The target was the bacterial thiamine biosynthesis protein ThiS.

Target sequence: MPSVHLTRHLYTFFPHLEGQTIVVEASTAGEVVAALERLAPGIGFYICDERGRLRTHVNIFVGKQMIRDRKGLTDAVAADDEVHILQALSGG

Starting nanobody, numbered sequentially along its chain: QLQLVESGGGLVQAGGSMRLSCAASGSSSLRVMGWHRQAPGKQRELVAAILPRSTMYDDSVKGRFTISRDNTKNTVYLQMNSLKVEDTAVYYCARVRAGYGISYYWGQGTQVTVSS

A model of the two together, with the target as the first chain:
Amino acid sequence: MPSVHLTRHLYTFFPHLEGQTIVVEASTAGEVVAALERLAPGIGFYICDERGRLRTHVNIFVGKQMIRDRKGLTDAVAADDEVHILQALSGG
Amino acid sequence: QLQLVESGGGLVQAGGSMRLSCAASGSSSLRVMGWHRQAPGKQRELVAAILPRSTMYDDSVKGRFTISRDNTKNTVYLQMNSLKVEDTAVYYCARVRAGYGISYYWGQGTQVTVSS
């Protein structure tokens, strides 16, 4: 099962995820996000826009590779992959 | 099947207040809900969300809008104070749906019009 690492900002809203290894049953980037929603209801509001696409200021990496399909989130994820979900903070 | 119904919109003068309601049909809990808005010609955007242990607000509404929940009525509210013309939009409540990706259950929307 792939492991998932979140940007520190998200732990402010989902503190029960902090300090533990998050592993999910998923084979695509979209399935990773869906699995995260099941673990932390409401996290999808932070990750995806109103059409289910990756939000502009959010990036997903599978290993060191940024995903290519921000609209469909179809990028493949293998069982040994580390998935990073990063949110760029923008100033006011 | 989950159905979301918004109400409480209307016309209000700038500086005024309004409360929107989102009710869910069936036995589903409203522990996690988001309010979005869509101004003319713009994309629908998240305004506020209520989560099991926290709330979230877009920077443009912080200090003016408050999201709350009444579990006895299975209803989520958005209290909007100090309204500005730029708050004019159709307001939708939403719940995240997790399948093979992320999608949303949407209500019909309620129009909020803020006049100067």

All structures and binding effects described here came from computed models of the complex, not from measurements.

## Design 1: p.Val96Ala

Val96, in the binder's CDR3, rested against target Glu37, Gly44 and Phe45. With p.Val96Ala, predicted affinity fell steeply, and the starting nanobody remained the current lead. The variant could not be placed reliably on the target. Alanine lacks valine's branching methyl groups, so it probably left this spot underfilled.

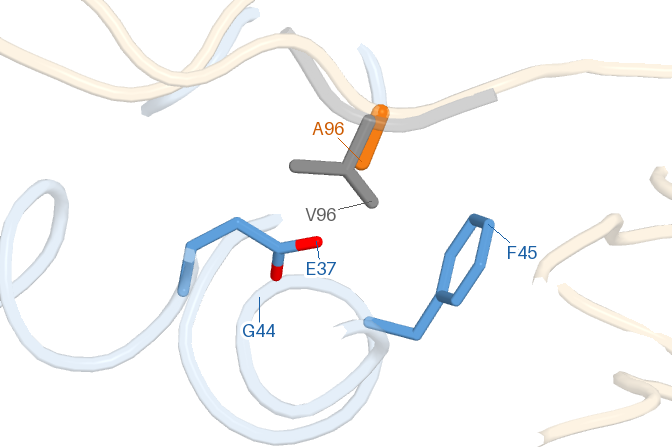
The p.Val96Ala site, with the old side chain in gray, the new one in orange, and target Glu37, Gly44 and Phe45 in blue. The close-ups each come from a single predicted structure, whose polar contacts are dashed; the discussion ignores those that don't recur across predictions.

## Design 2: p.Tyr104Asn

CDR3 Tyr104 hydrogen-bonded to the target backbone at Gly44 and Cys48 and lay against Phe45, Asp49 and Glu50. The p.Tyr104Asn substitution likely disfavored complex formation strongly, and it was dropped. No trustworthy binding mode emerged. Asparagine can form hydrogen bonds, but presumably had neither the reach nor the broad packing surface of tyrosine.

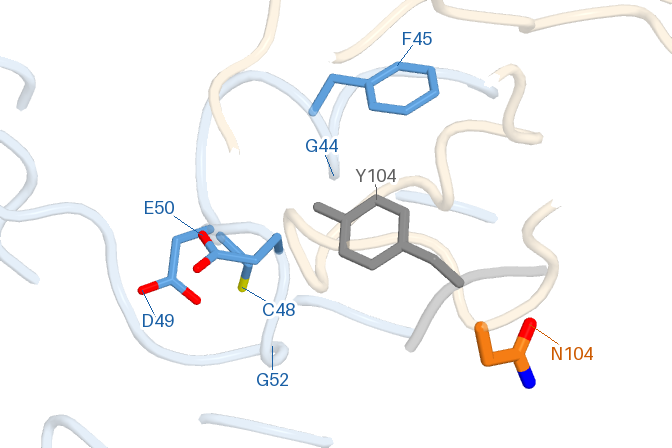
The p.Tyr104Asn variant laid onto the earlier pose, with target Gly44, Phe45 and Cys48 to Glu50.

## Design 3: p.Tyr100Gly

Tyr100 in CDR3 leaned on target Glu31, and their backbones shared a hydrogen bond. The predicted effect of p.Tyr100Gly was stronger binding, and this design became the current lead. Gly100 gave up the packing but kept the hydrogen bond, which needs no side chain. The ring was apparently dispensable, and glycine's conformational freedom may have let the loop settle more comfortably against the target helix.

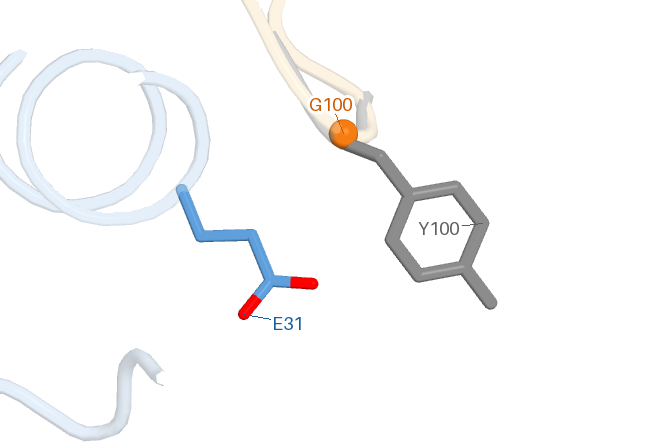
The p.Tyr100Gly substitution beside target Glu31.

## Design 4: p.Ser28Phe

Ser28, in CDR1, had no consistent partner on the target. When p.Ser28Phe was made, predicted affinity declined, so serine stayed. Phenylalanine found no lasting contact either, and the interface offered no explanation for the loss.

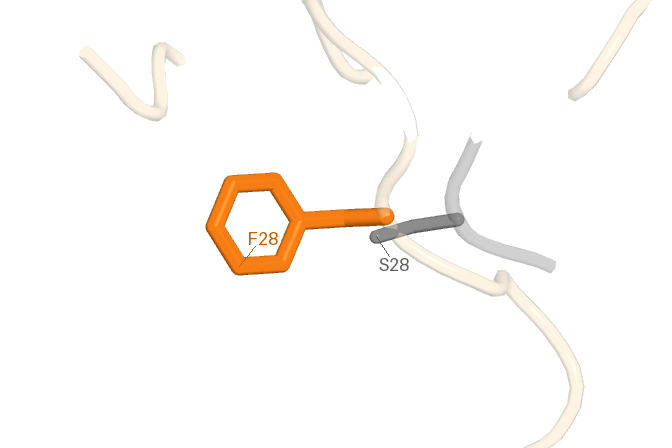
The p.Ser28Phe site, with no target residue near enough to be drawn.

## Design 5: p.Val96Leu

The p.Val96Leu substitution lengthened the CDR3 side chain that met target Glu37, Gly44 and Phe45. It likely hindered complex formation severely, and the current lead stood. The models gave no dependable arrangement of the two proteins. Since leucine is also hydrophobic, the position seemed to require a particular size and shape as well as a nonpolar surface.

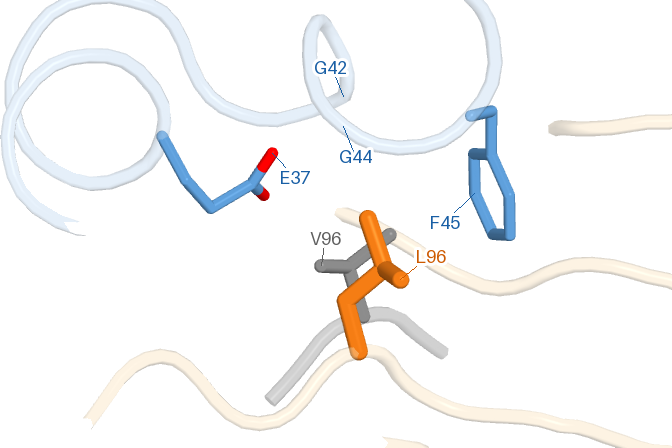
The p.Val96Leu substitution among target Glu37, Gly42, Gly44 and Phe45.

## Design 6: p.Val32Ile

Val32 in CDR1 sat against Pro41, in a target loop. The expected effect of p.Val32Ile was much weaker binding, and it was not kept. The binder's placement became uncertain, leaving no new contacts to read. A proline ring yields little, so even one added carbon may have crowded this part of the interface.

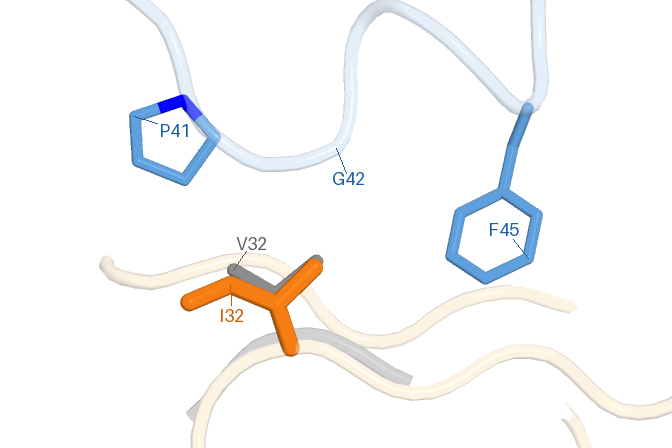
The p.Val32Ile substitution near target Pro41, Gly42 and Phe45.

## Design 7: p.Val96Ile

The p.Val96Ile substitution preserved the beta branch of the CDR3 valine lying on target Glu37, Gly44 and Phe45, while extending one arm. Modelled affinity dropped sharply, and valine was retained. There was no convincing pose to inspect. Branching alone was apparently insufficient, perhaps because a side chain facing a glycine meets the target's main chain, which cannot easily move aside.

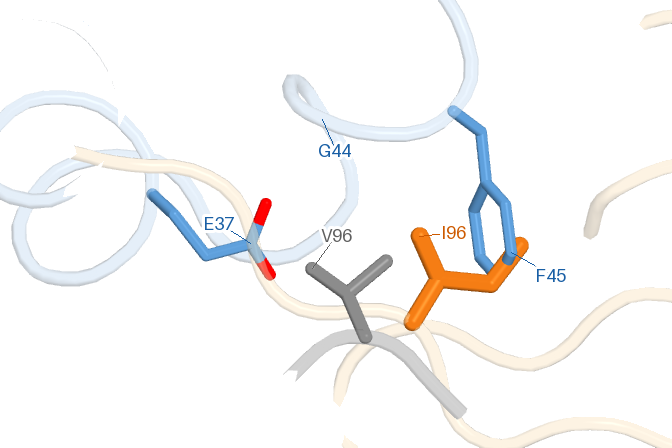
The p.Val96Ile variant superimposed on the earlier pose, with target Glu37, Gly44 and Phe45.

## Design 8: p.Val96Ala

Here p.Val96Ala came up again, now in the binder carrying Gly100, trimming the side chain that contacted target Glu37, Gly44 and Phe45. It likely disfavored complex formation heavily, and the current lead was unchanged. Again the complex was poorly defined. Whatever glycine had done for CDR3, it did not seem to compensate for losing valine's packing.

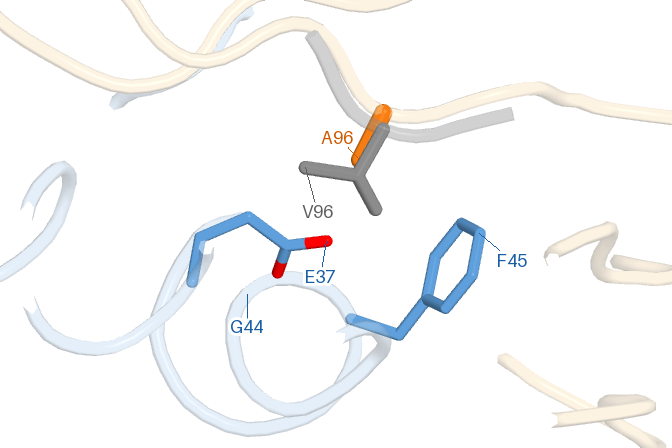
The p.Val96Ala substitution facing target Glu37, Gly44 and Phe45.

## Design 9: p.Tyr104Lys

In the current lead, Tyr104 hydrogen-bonded to the target backbone at Gly44, Cys48 and Asp49, and packed against Phe45, Asp49 and Glu50. The computed result of p.Tyr104Lys was far weaker binding, so tyrosine stayed. No reliable pose was found. Although lysine might complement the target's acidic Asp49 and Glu50, a flexible, charged chain was apparently a poor replacement for a rigid ring tipped with a hydroxyl.

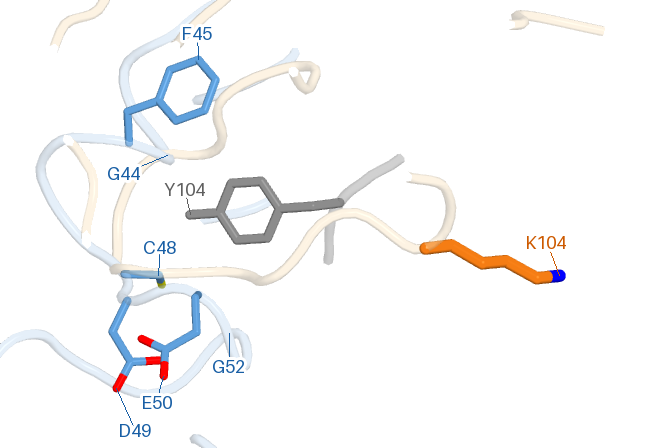
The p.Tyr104Lys variant laid onto the earlier pose, with target Gly44, Phe45 and Cys48 to Glu50.

## Design 10: p.Tyr104Leu

The p.Tyr104Leu substitution put an aliphatic group in place of the same tyrosine, which spanned the target from Gly44 to Glu50. Predicted affinity fell, and the substitution was discarded. Leu104 still touched target Phe45 and Glu50, but tyrosine's hydrogen bonds were gone.

Elsewhere, the binder's Gly99 backbone gained a hydrogen bond to target Arg38, binder Ile102 reached target Ala34, and binder Trp106 hydrogen-bonded to the backbone of target Glu50. These gains did not cover the loss. Hydrophobic bulk probably sufficed to preserve a pose, whereas tyrosine also engaged the target's main chain.

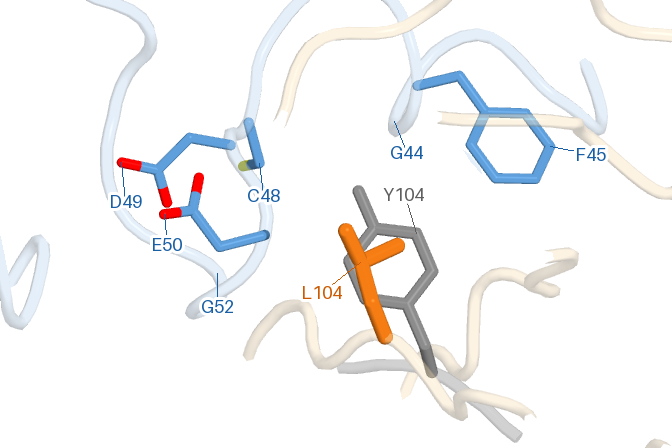
The p.Tyr104Leu substitution with target Gly44, Phe45 and Cys48 to Glu50.

## Design 11: p.Val96His

With p.Val96His, a polar ring replaced the CDR3 valine nestled against target Glu37, Gly44 and Phe45. This likely impaired complex formation greatly, and the current lead held. The binder had no well-defined position. Histidine could in principle pair with glutamate or stack on phenylalanine, but its poor showing, alongside those of alanine, leucine and isoleucine, suggested a space closely matched to valine.

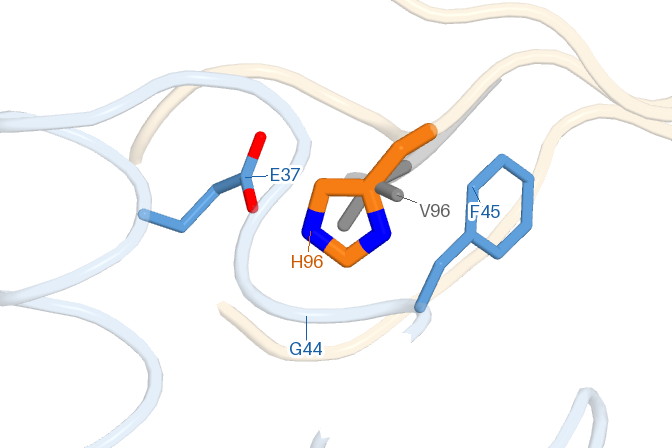
The p.Val96His substitution next to target Glu37, Gly44 and Phe45.

## Design 12: p.Gly34Asp

The binder's Gly34, in CDR1, only grazed target Phe45. The predicted effect of p.Gly34Asp was weaker binding, and glycine was kept. Asp34 formed a salt bridge with target Arg38, but with the binder docked differently. A carboxylate was probably unwelcome beside the phenyl ring, and the new ion pair did not appear to repay the loss of the original arrangement.

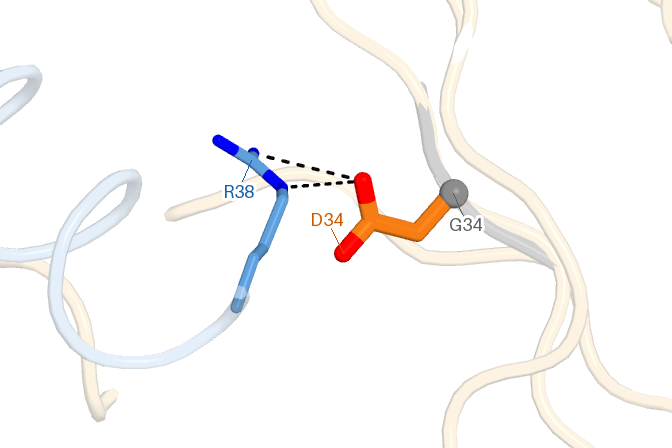
The p.Gly34Asp substitution and target Arg38, with the previous binder laid onto the new pose.

## Design 13: p.Val32Ala

The p.Val32Ala substitution shortened the CDR1 side chain resting on target Pro41. Computed affinity climbed steeply, and this design, carrying Ala32 and Gly100, became the current lead. Alanine still contacted Pro41, so the partner had not changed. Taken with the isoleucine result, this suggested that space was tight and that a methyl group supplied the contact with less crowding.

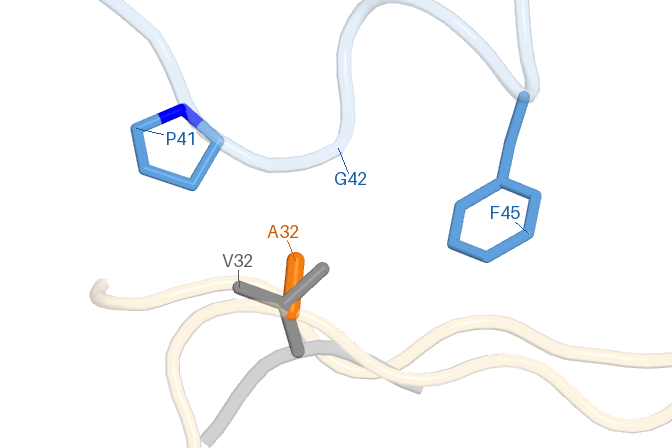
The p.Val32Ala substitution near target Pro41, Gly42 and Phe45.

## Design 14: p.Ala98Asn

Ala98 in CDR3 lay against Ala34 and Glu37 on a target helix. The p.Ala98Asn substitution likely disfavored complex formation by a wide margin, and it was rejected. Asn98 kept those contacts and added a hydrogen bond to the backbone of target Ala34. However, binder Val96 lost touch with target Gly44, and binder Gly100 lost its backbone bond to target Glu31. The larger side chain may have propped the loop away from the surface.

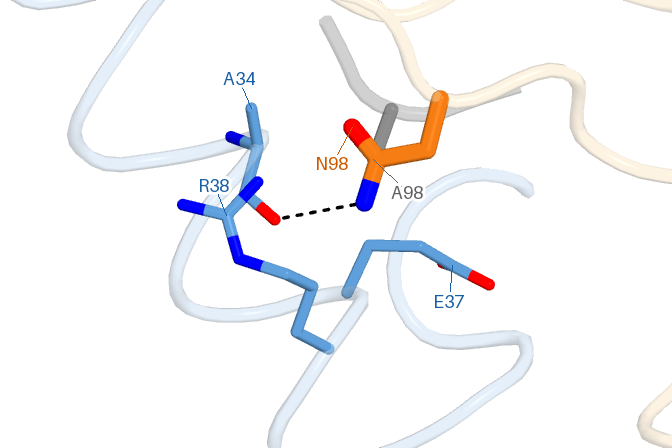
The p.Ala98Asn substitution against target Ala34, Glu37 and Arg38.

## Design 15: p.Arg53Pro

Arg53, in CDR2, made only glancing contact with target Pro15 and His16. The expected effect of p.Arg53Pro was weaker binding, leaving the current lead in place. Pro53 had no persistent contact with the target. Proline probably lacked the reach to engage this patch, and it may also have constrained a loop that already held binder Pro52.

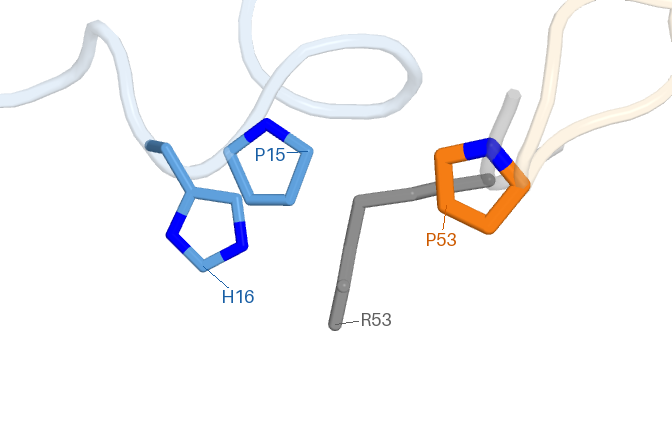
The p.Arg53Pro substitution with target Pro15 and His16.

## Design 16: p.Arg53Glu

The p.Arg53Glu substitution reversed the charge of the CDR2 residue that brushed target Pro15 and His16. Predicted affinity rose, and the design became the current lead. Glu53 packed against Pro15 and hydrogen-bonded to His16, while binder Leu51 gained contact with target Phe13. A carboxylate is a natural acceptor for a histidine NH. Since proline had also removed the arginine without benefit, the gain probably came from glutamate's own interactions.

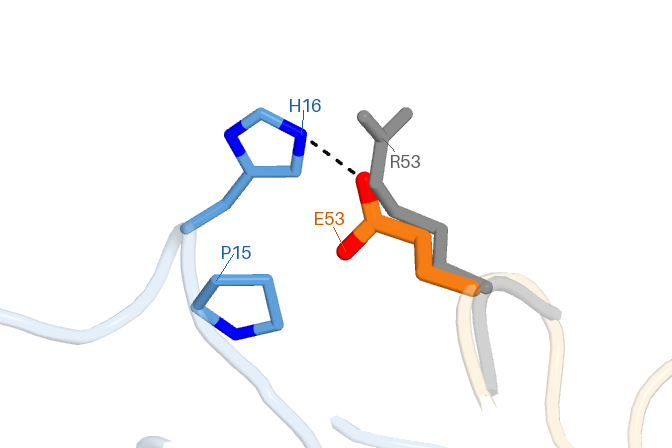
The p.Arg53Glu substitution with target Pro15 and His16.

## The final design and what the target favored

The best design overall was p.Val32Ala + p.Arg53Glu + p.Tyr100Gly. Its interface was confidently modelled, and it was predicted to bind far better than the starting nanobody.

Final sequence: QLQLVESGGGLVQAGGSMRLSCAASGSSSLRAMGWHRQAPGKQRELVAAILPESTMYDDSVKGRFTISRDNTKNTVYLQMNSLKVEDTAVYYCARVRAGGGISYYWGQGTQVTVSS

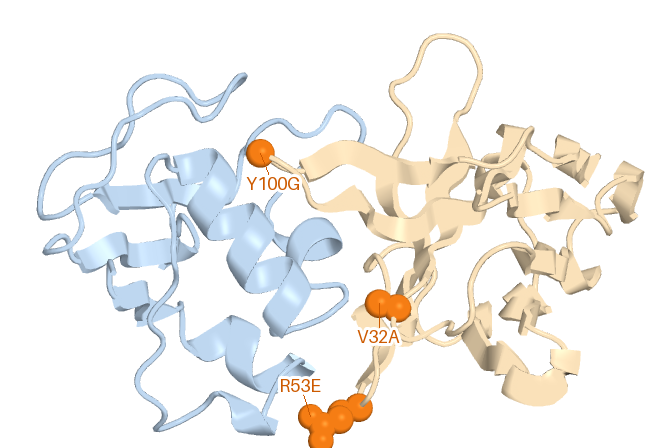
The whole final complex, with the target pale blue, the binder pale orange, and p.Val32Ala + p.Arg53Glu + p.Tyr100Gly marked by orange spheres.

The predictions favored a binder that fitted closely around target Phe45. Binder position 96 needed a compact, branched hydrophobic side chain, with valine beating every replacement tried. Position 104 favored tyrosine, for both its packing and its hydrogen bonds to the target backbone. Binder His36, Leu46 and Ala49 also surrounded Phe45, Leu51 and Met56 covered target Phe13, Ile102 met target Val33, and Arg44 and Trp106 flanked target Glu50, although none of these was varied.

Small residues were preferred at the other close approaches: alanine at binder position 32 against target Pro41, alanine at 98 against the target helix, and glycine at 100, whose backbone bonded to target Glu31. Binder position 53 favored glutamate, an acceptor able to reach target His16.

The models argued against adding bulk at binder positions 32, 96 or 98, trimming Val96, replacing Tyr104, or introducing aspartate at 34, proline at 53 or phenylalanine at 28. They favored a new polar contact only when the existing interface survived along with it.